# Swapping side chains on a minibinder for a PRC-barrel protein

The target was a PRC-barrel domain-containing protein from Bacillaceae, and the binder was a helical miniprotein of 92 residues.

Target sequence: MRTFSRVIGMLIYDMASGNKVGRVKDLCIEEPGRIKGLIIDGKGIFHRAKFLPFSYIHSFGDEGIMVGDHALTPITRKDGQVYYHHFHGIKGKSFITGEGDKLGLLDDVYFEEETGTIVGYEVTDGFFADLSEGKKIVKNPSDLIIGKDTVVVSVLS

Starting binder sequence: MKLLTDKEFEQVRKDIEDALEDFKQMLKDLEESPKYKEEIAKEFEELAKAFPKVMKKYVKPGLSKERLEFYKEAWEEFSKLLKEYEKWKAKN

Backbone model:
Amino acid sequence: MRTFSRVIGMLIYDMASGNKVGRVKDLCIEEPGRIKGLIIDGKGIFHRAKFLPFSYIHSFGDEGIMVGDHALTPITRKDGQVYYHHFHGIKGKSFITGEGDKLGLLDDVYFEEETGTIVGYEVTDGFFADLSEGKKIVKNPSDLIIGKDTVVVSVLS
Amino acid sequence: MKLLTDKEFEQVRKDIEDALEDFKQMLKDLEESPKYKEEIAKEFEELAKAFPKVMKKYVKPGLSKERLEFYKEAWEEFSKLLKEYEKWKAKN
């Protein structure tokens, strides 16, 4: 089990050559809860961010992410794609229920390394609430409706 | 002397080709992703400002015919993509 915050900034290495591919800049998710891929910085004159599909990831190690045979592609910026930080990303957005009840602000995202399945969205209610009650985890949301500052979650109870 | 080795040139060529592909993808995204159009346009313009600076750095007297032709073709493609962007911008 890993979190998005711990993946941000990790180095990516090609297994065959041992060469550095890049560094994780952001994560992109598919609705309703699977990692689509990583946004990575690249080496080069323009330092253009590239997209690495999740299927190319072999493993998440302590010091880096190992990828097999892979091809980096330009980032697509289609409607419905959800980023952690960029393009009005979900980090720090207010999570609310379909009934309008506030769940908290998104702090982190938990996922399974082997599958890329998102298992939970960790929300914060502020410093004192987190200290006294801990952070809440929104598990298995069936749908996310993402606005500018707010995410409406559909959860099965 | 100051000319790139074949290995260094191949890396510069790949970087330029990747940038041209980024321009193409951003233009496609501008058509398909109205939600992000302002952010995409900003990214396009930033890359478009950098592209001539890179050309000025690498296009120098003494290039082989092959390398000069590559840079010339790359510039022509960039110019086409920039024209396409400006048409989009004029409508939006």

The site lay mostly on target loops. One presented hydrophobic I45 and F46 near basic R48 and K50, another ran from P74 through R77 and K78 to D79, and F87 lay nearby. The binder faced them with its first two helices and their connecting loop.

All structures and binding outcomes here were computed, with no affinity measurements behind them. Each mutant carried swaps in the binder and was compared with the incumbent, the best design up to that point.

## Mutant 1: D15I

Binder D15, in helix 1, rested against target G44 and I45 and hydrogen-bonded to the I45 backbone. D15I was predicted to diminish binding sharply, and the starting design stayed. The mutant could not be placed reliably on the target. Isoleucine's side chain cannot accept a hydrogen bond, so the swap probably removed a polar anchor.

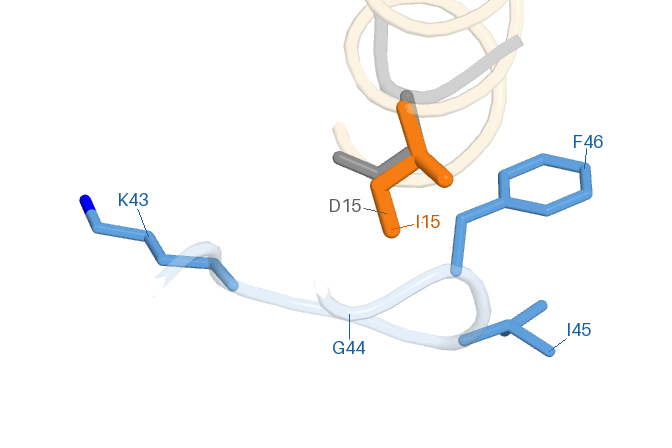
D15I near target K43, G44, I45 and F46, with the old side chain gray, the new one orange and target residues blue. These views use one predicted model apiece and draw its polar contacts as dashes; the text follows the consensus of the predictions, so the two can differ.

## Mutant 2: D15E, D29S, K35V

D15E lengthened that same aspartate. D29S replaced a helix 1 residue that touched target T76 and salt-bridged R77, while K35V replaced a loop lysine that grazed target D79 and I146.

Computed binding was essentially unchanged, and the swaps were not kept. Binder E15 preserved the backbone hydrogen bond, suggesting that either acid could serve. Binder S29 lost steady contact and V35 remained peripheral. The pose also shifted, bringing binder Y36 to target H85, so gains may have offset losses.

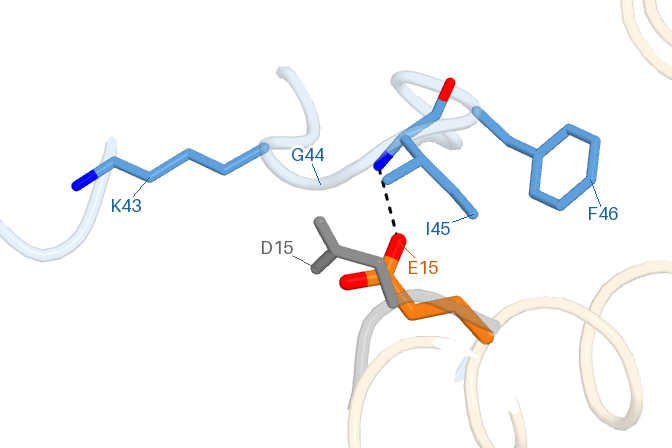
D15E beside target K43, G44, I45 and F46.

## Mutant 3: M26R

In helix 1, binder M26 lay against target R77. With M26R, the modelled interface deteriorated badly, and the swap was dropped. No dependable binding arrangement emerged, plausibly because the added positive charge repelled target R77 and nearby R48.

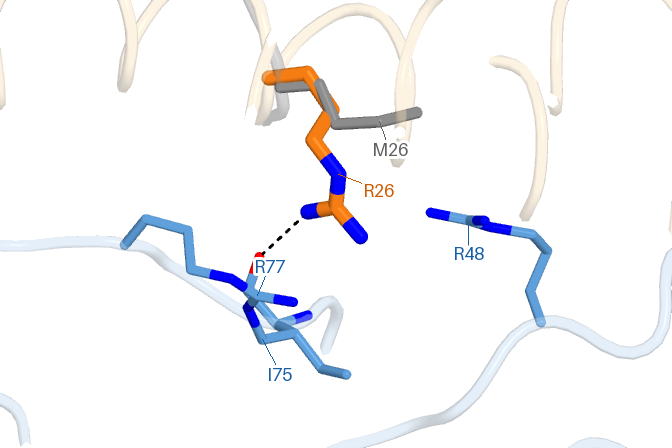
M26R with target R48, I75 and R77.

## Mutant 4: D22I, S33Y, E43Y

Binder D22 in helix 1 formed a salt bridge with target R48, and binder E43 in helix 2 paired with target R48 and R77. The binder's loop residue S33 hydrogen-bonded to the target backbone from R77 to D79.

Together, D22I, S33Y and E43Y were predicted to destabilize the complex greatly and were discarded. The binder's position became uncertain. Lost charge pairing or added bulk could have been responsible, but no swap was tested alone.

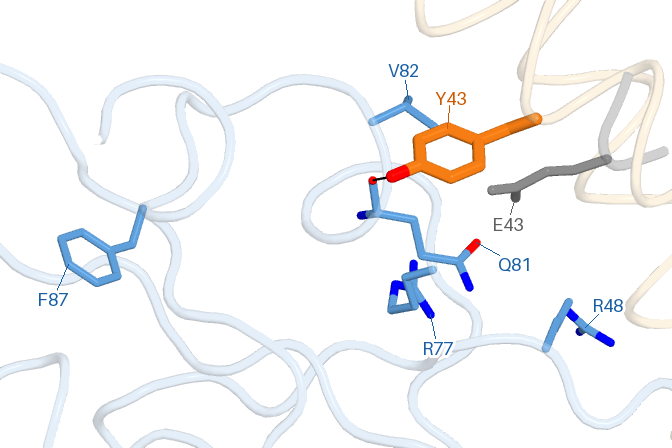
E43Y among target R48, R77, Q81, V82 and F87.

## Mutant 5: D18W

Binder D18, in helix 1, touched only target K50. D18W was predicted to boost binding, and this mutant became the incumbent. The tryptophan reached target R48, K50, L72, T73 and P74. Its broad ring probably covered surface that aspartate could not, outweighing the loosened contacts of binder V12 and Y58 with target I45.

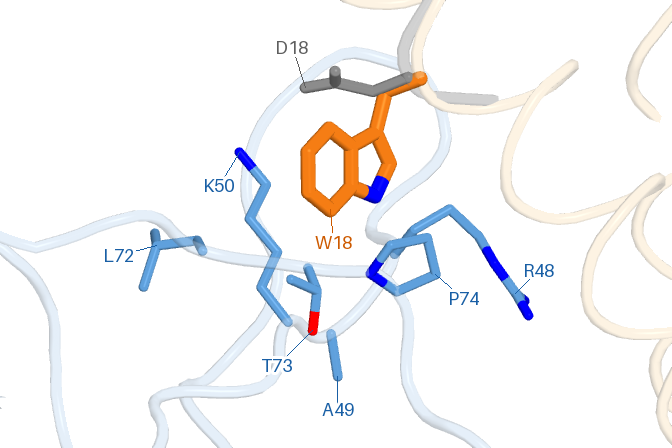
D18W beside target R48, K50, L72, T73 and P74.

## Mutant 6: E21G, E39N, Y58Q

Binder E21 in helix 1 only brushed target P74. In helix 2, binder E39 contacted target F87 and hydrogen-bonded to target H88, while binder Y58 grazed target I45.

Computed binding went down with E21G, E39N and Y58Q, so none was retained. Binder N39 and Q58 had no lasting partners, and binder M26 lost contact with target R77. Glycine may also have weakened helix 1, although the effects could not be separated.

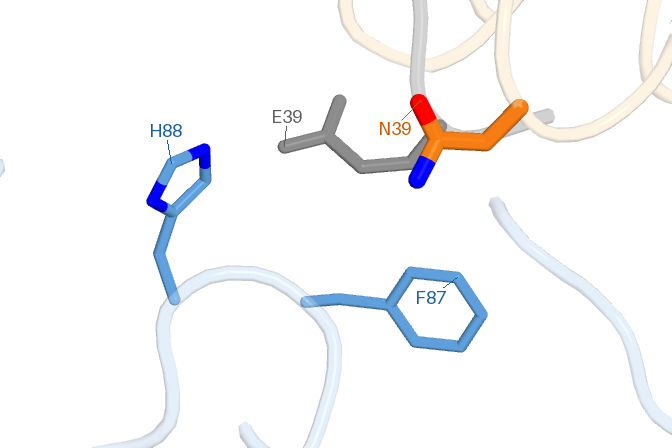
E39N near target F87 and H88.

## Mutant 7: L47I

Binder L47, in helix 2, sat against target F46 and R48. The swap L47I was expected to hurt, and leucine stayed. Isoleucine kept the same partners, and binder V12 and Y58 even regained target I45, so the contacts did not explain the result.

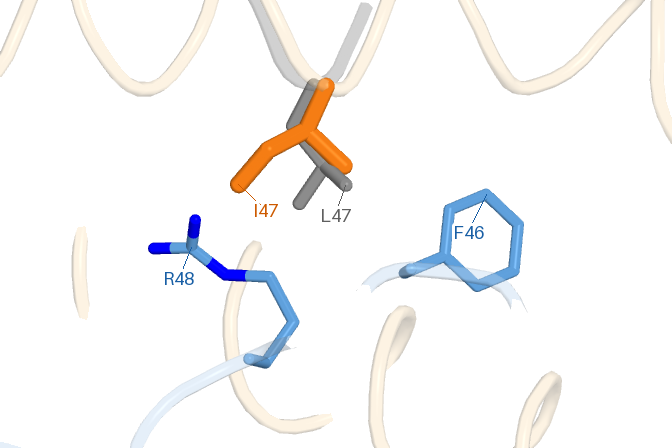
L47I next to target F46 and R48.

## Mutant 8: E43D

E43D shortened the helix 2 acid that paired with target R48 and R77 and touched F87. The modelled interface improved, and the swap joined D18W in the incumbent.

Binder D43 kept its salt bridges and lay against target R77 instead of F87, while binder D29 lost its salt bridge to that arginine. The shorter side chain may have held its charge in a better position between the arginines.

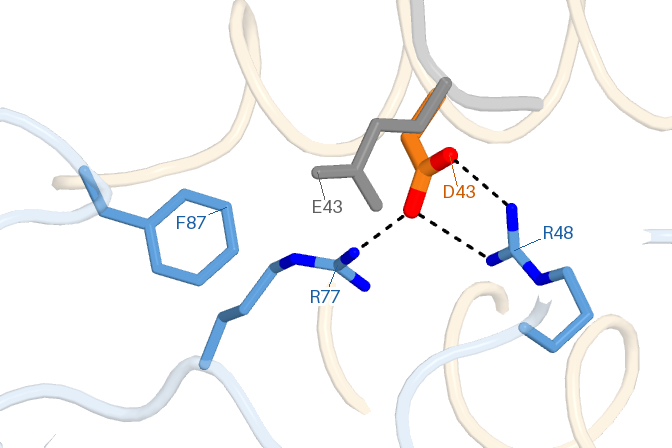
E43D with target R48, R77 and F87.

## Mutant 9: E32Q, S33K, E39Q

At the end of helix 1, binder E32 salt-bridged target K78. Binder S33 bonded to the backbone of target R77 and D79, and binder E39 touched target F87.

E32Q, S33K and E39Q were predicted to diminish binding severely, leaving the incumbent in place. No convincing pose was found. Removing acids while adding a lysine probably suited this basic surface poorly, though the blame could not be assigned to one swap.

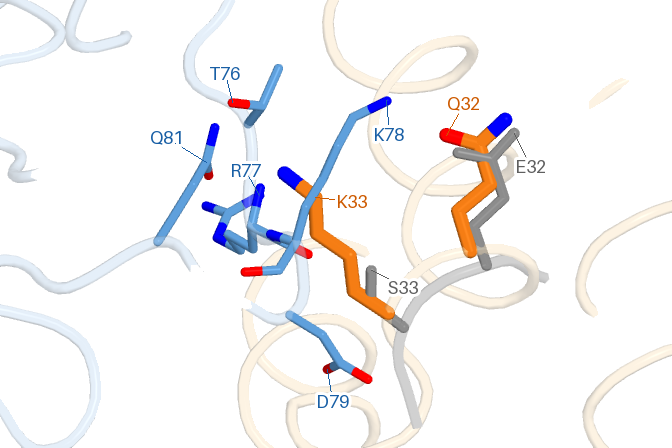
S33K and E32Q, overlaid on the earlier design's pose, near target T76, R77, K78, D79 and Q81.

## Mutant 10: Y36E

From the binder's loop, Y36 nestled against target R77, K78 and F87 and hydrogen-bonded to the target backbone at Q81. Y36E was predicted to destabilize the complex and was rejected. Glutamate only skimmed target R77, F87 and H88. A complementary charge apparently could not replace tyrosine's ring and reach.

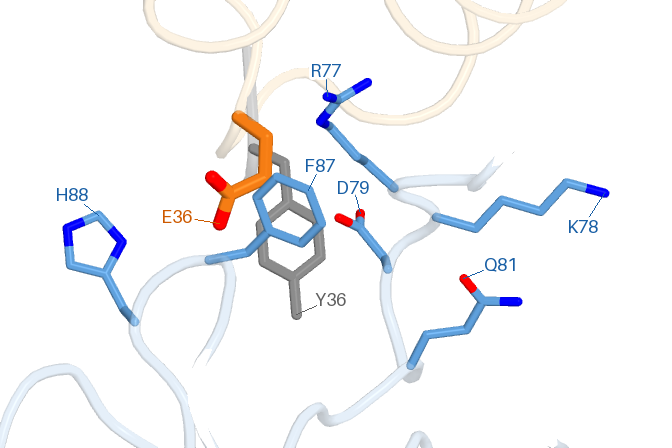
Y36E among target R77, K78, Q81, F87 and H88.

## Mutant 11: M1S, P34S, K65E

Binder M1 at the chain's start and K65 in helix 3 had no stable target partners, and P34 in the connecting loop just brushed target D79. With M1S, P34S and K65E, computed binding went up, and all three entered the incumbent.

Binder S34 hydrogen-bonded to target D79 through backbone and side chain, and binder S33 and K35 gained bonds to that aspartate too. Serine supplies an amide hydrogen and a hydroxyl that proline lacks, a plausible explanation, although P34S was never tested alone.

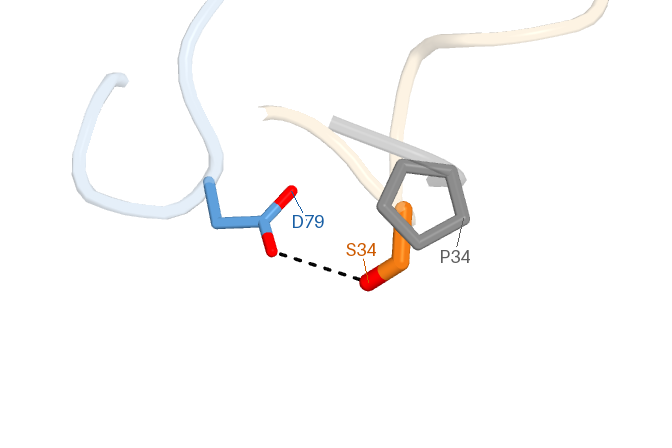
P34S beside target D79.

## Mutant 12: W18D, S34P, K60Q

W18D and S34P restored starting residues where tryptophan had covered target K50 and L72 to P74, and serine had bonded to target D79. K60Q changed a binder loop residue with no regular target contact.

The combination was expected to hurt greatly and was set aside. Binder D18 reached only target K50, and the loop's new bonds to target D79 disappeared. Both losses probably mattered, in unknown proportions.

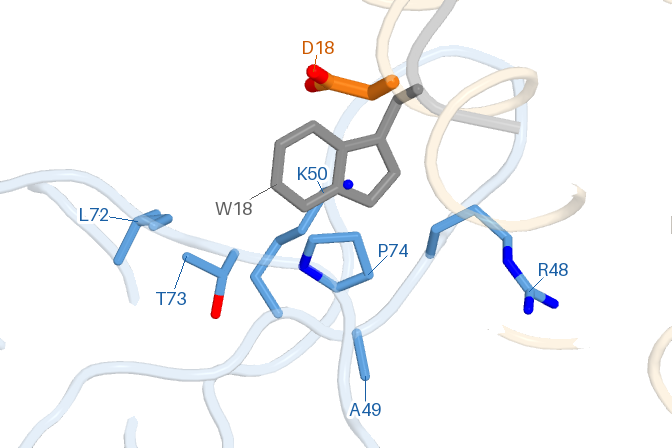
W18D with target R48, K50, L72, T73 and P74.

## Mutant 13: Y58V

In the incumbent, Y58 of helix 2 leaned on target I45. Y58V left predicted binding about level and was not adopted. Valine made no consistent target contact, and binder V12 also slipped off target I45, suggesting that this edge of the interface contributed little.

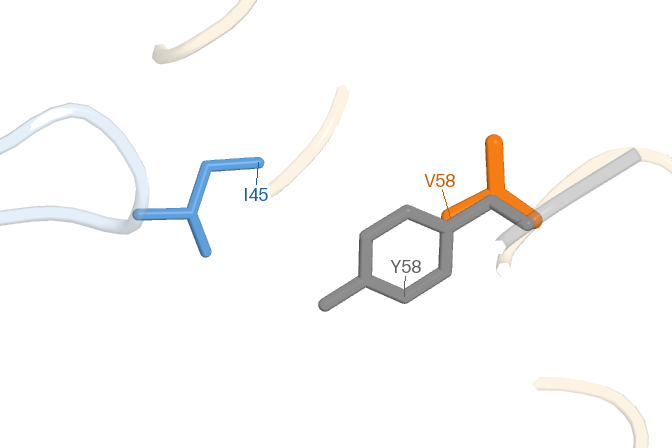
Y58V near target I45.

## Mutant 14: D29E

Binder D29 in helix 1 touched target R77 and hydrogen-bonded to its backbone. Computed binding went down steeply with D29E, so aspartate remained.

Glutamate kept that bond and added a salt bridge to target R77. However, binder Q25 lost target T76, and binder S34 lost its backbone bond to target D79. The extra length may have displaced its neighbours, which would fit the earlier tolerance of a small serine here, albeit alongside other swaps.

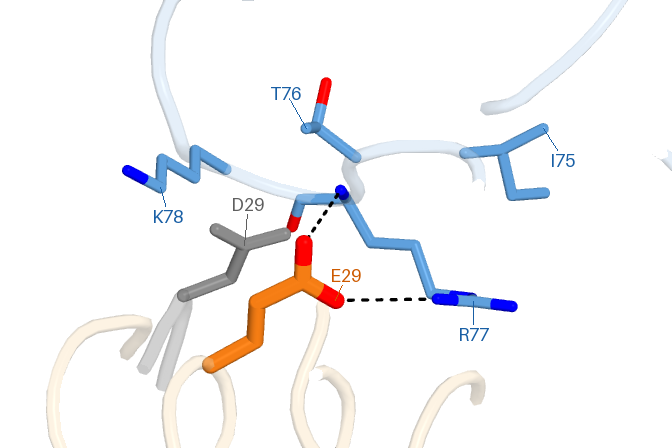
D29E beside target I75, T76, R77 and K78.

## Mutant 15: D43Q

Binder D43 in helix 2 paired with target R48 and R77. After D43Q, the modelled interface deteriorated greatly, and the incumbent stood. Neutral glutamine hydrogen-bonded to target R77 but could form no salt bridge. Along with the glutamate, aspartate and tyrosine variants, this pointed to a need for negative charge here.

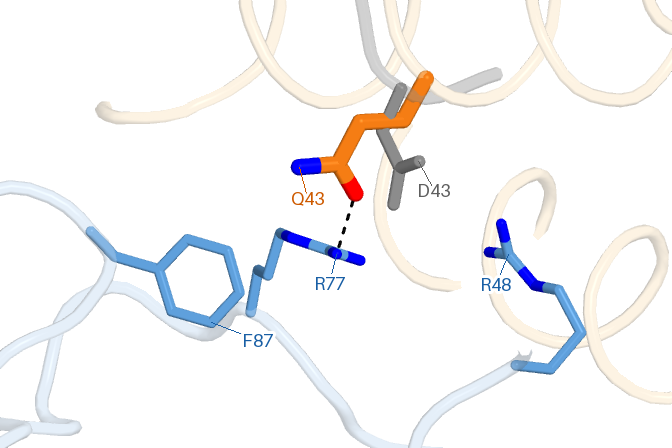
D43Q with target R48, R77 and F87.

## Mutant 16: Q11E, W18D, S34P

Q11E altered a helix 1 residue without a steady target partner. W18D replaced the ring lying on target K50 and L72 to P74, and S34P replaced the serine bonded to target D79.

This mutant was predicted to destabilize the complex strongly and was not kept. Binder D18 again touched only target K50, and binder P34 scarcely met target D79. A new salt bridge from binder D22 to target K50 apparently could not compensate.

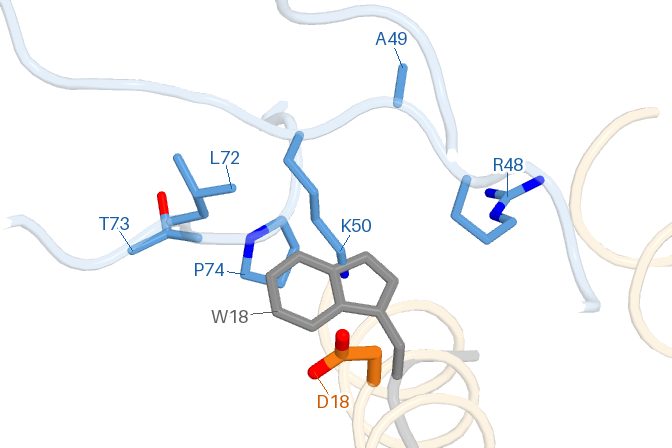
W18D near target R48, K50, L72, T73 and P74.

## The final design and what the target wants

Mutant 11 was the best overall. It carried M1S, D18W, P34S, E43D and K65E, and its predicted binding was far better than that of the starting design.

Final binder sequence: SKLLTDKEFEQVRKDIEWALEDFKQMLKDLEESSKYKEEIAKDFEELAKAFPKVMKKYVKPGLSEERLEFYKEAWEEFSKLLKEYEKWKAKN

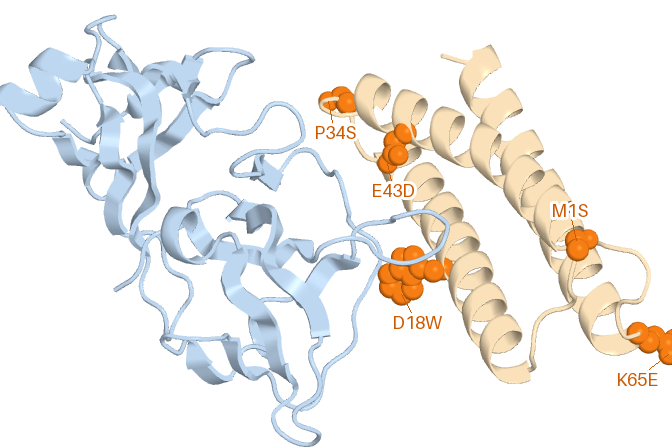
The whole final complex, with the target pale blue, the binder pale orange and side chains that differ from the start as orange spheres.

The predictions favored acids facing target R48 and R77, especially aspartate at binder position 43, and tryptophan at position 18 to cover target K50 and L72 to P74. They also favored an acid at binder position 15 to meet the target's I45 backbone, and tyrosine at position 36. Small hydrogen-bond donors at binder positions 33 and 34 appeared to suit target D79, though that evidence came from combined swaps. Binder A19, L47, A50, F51 and V54 gave target F46 a hydrophobic seat; of these only position 47 was varied, and leucine was preferred to isoleucine.

The predictions argued against adding positive charge near target R77 and K78, neutralizing binder position 43, or lengthening the acid at binder position 29. On this largely basic site, a complementary charge seemed to help only when the side chain's size and shape also fitted.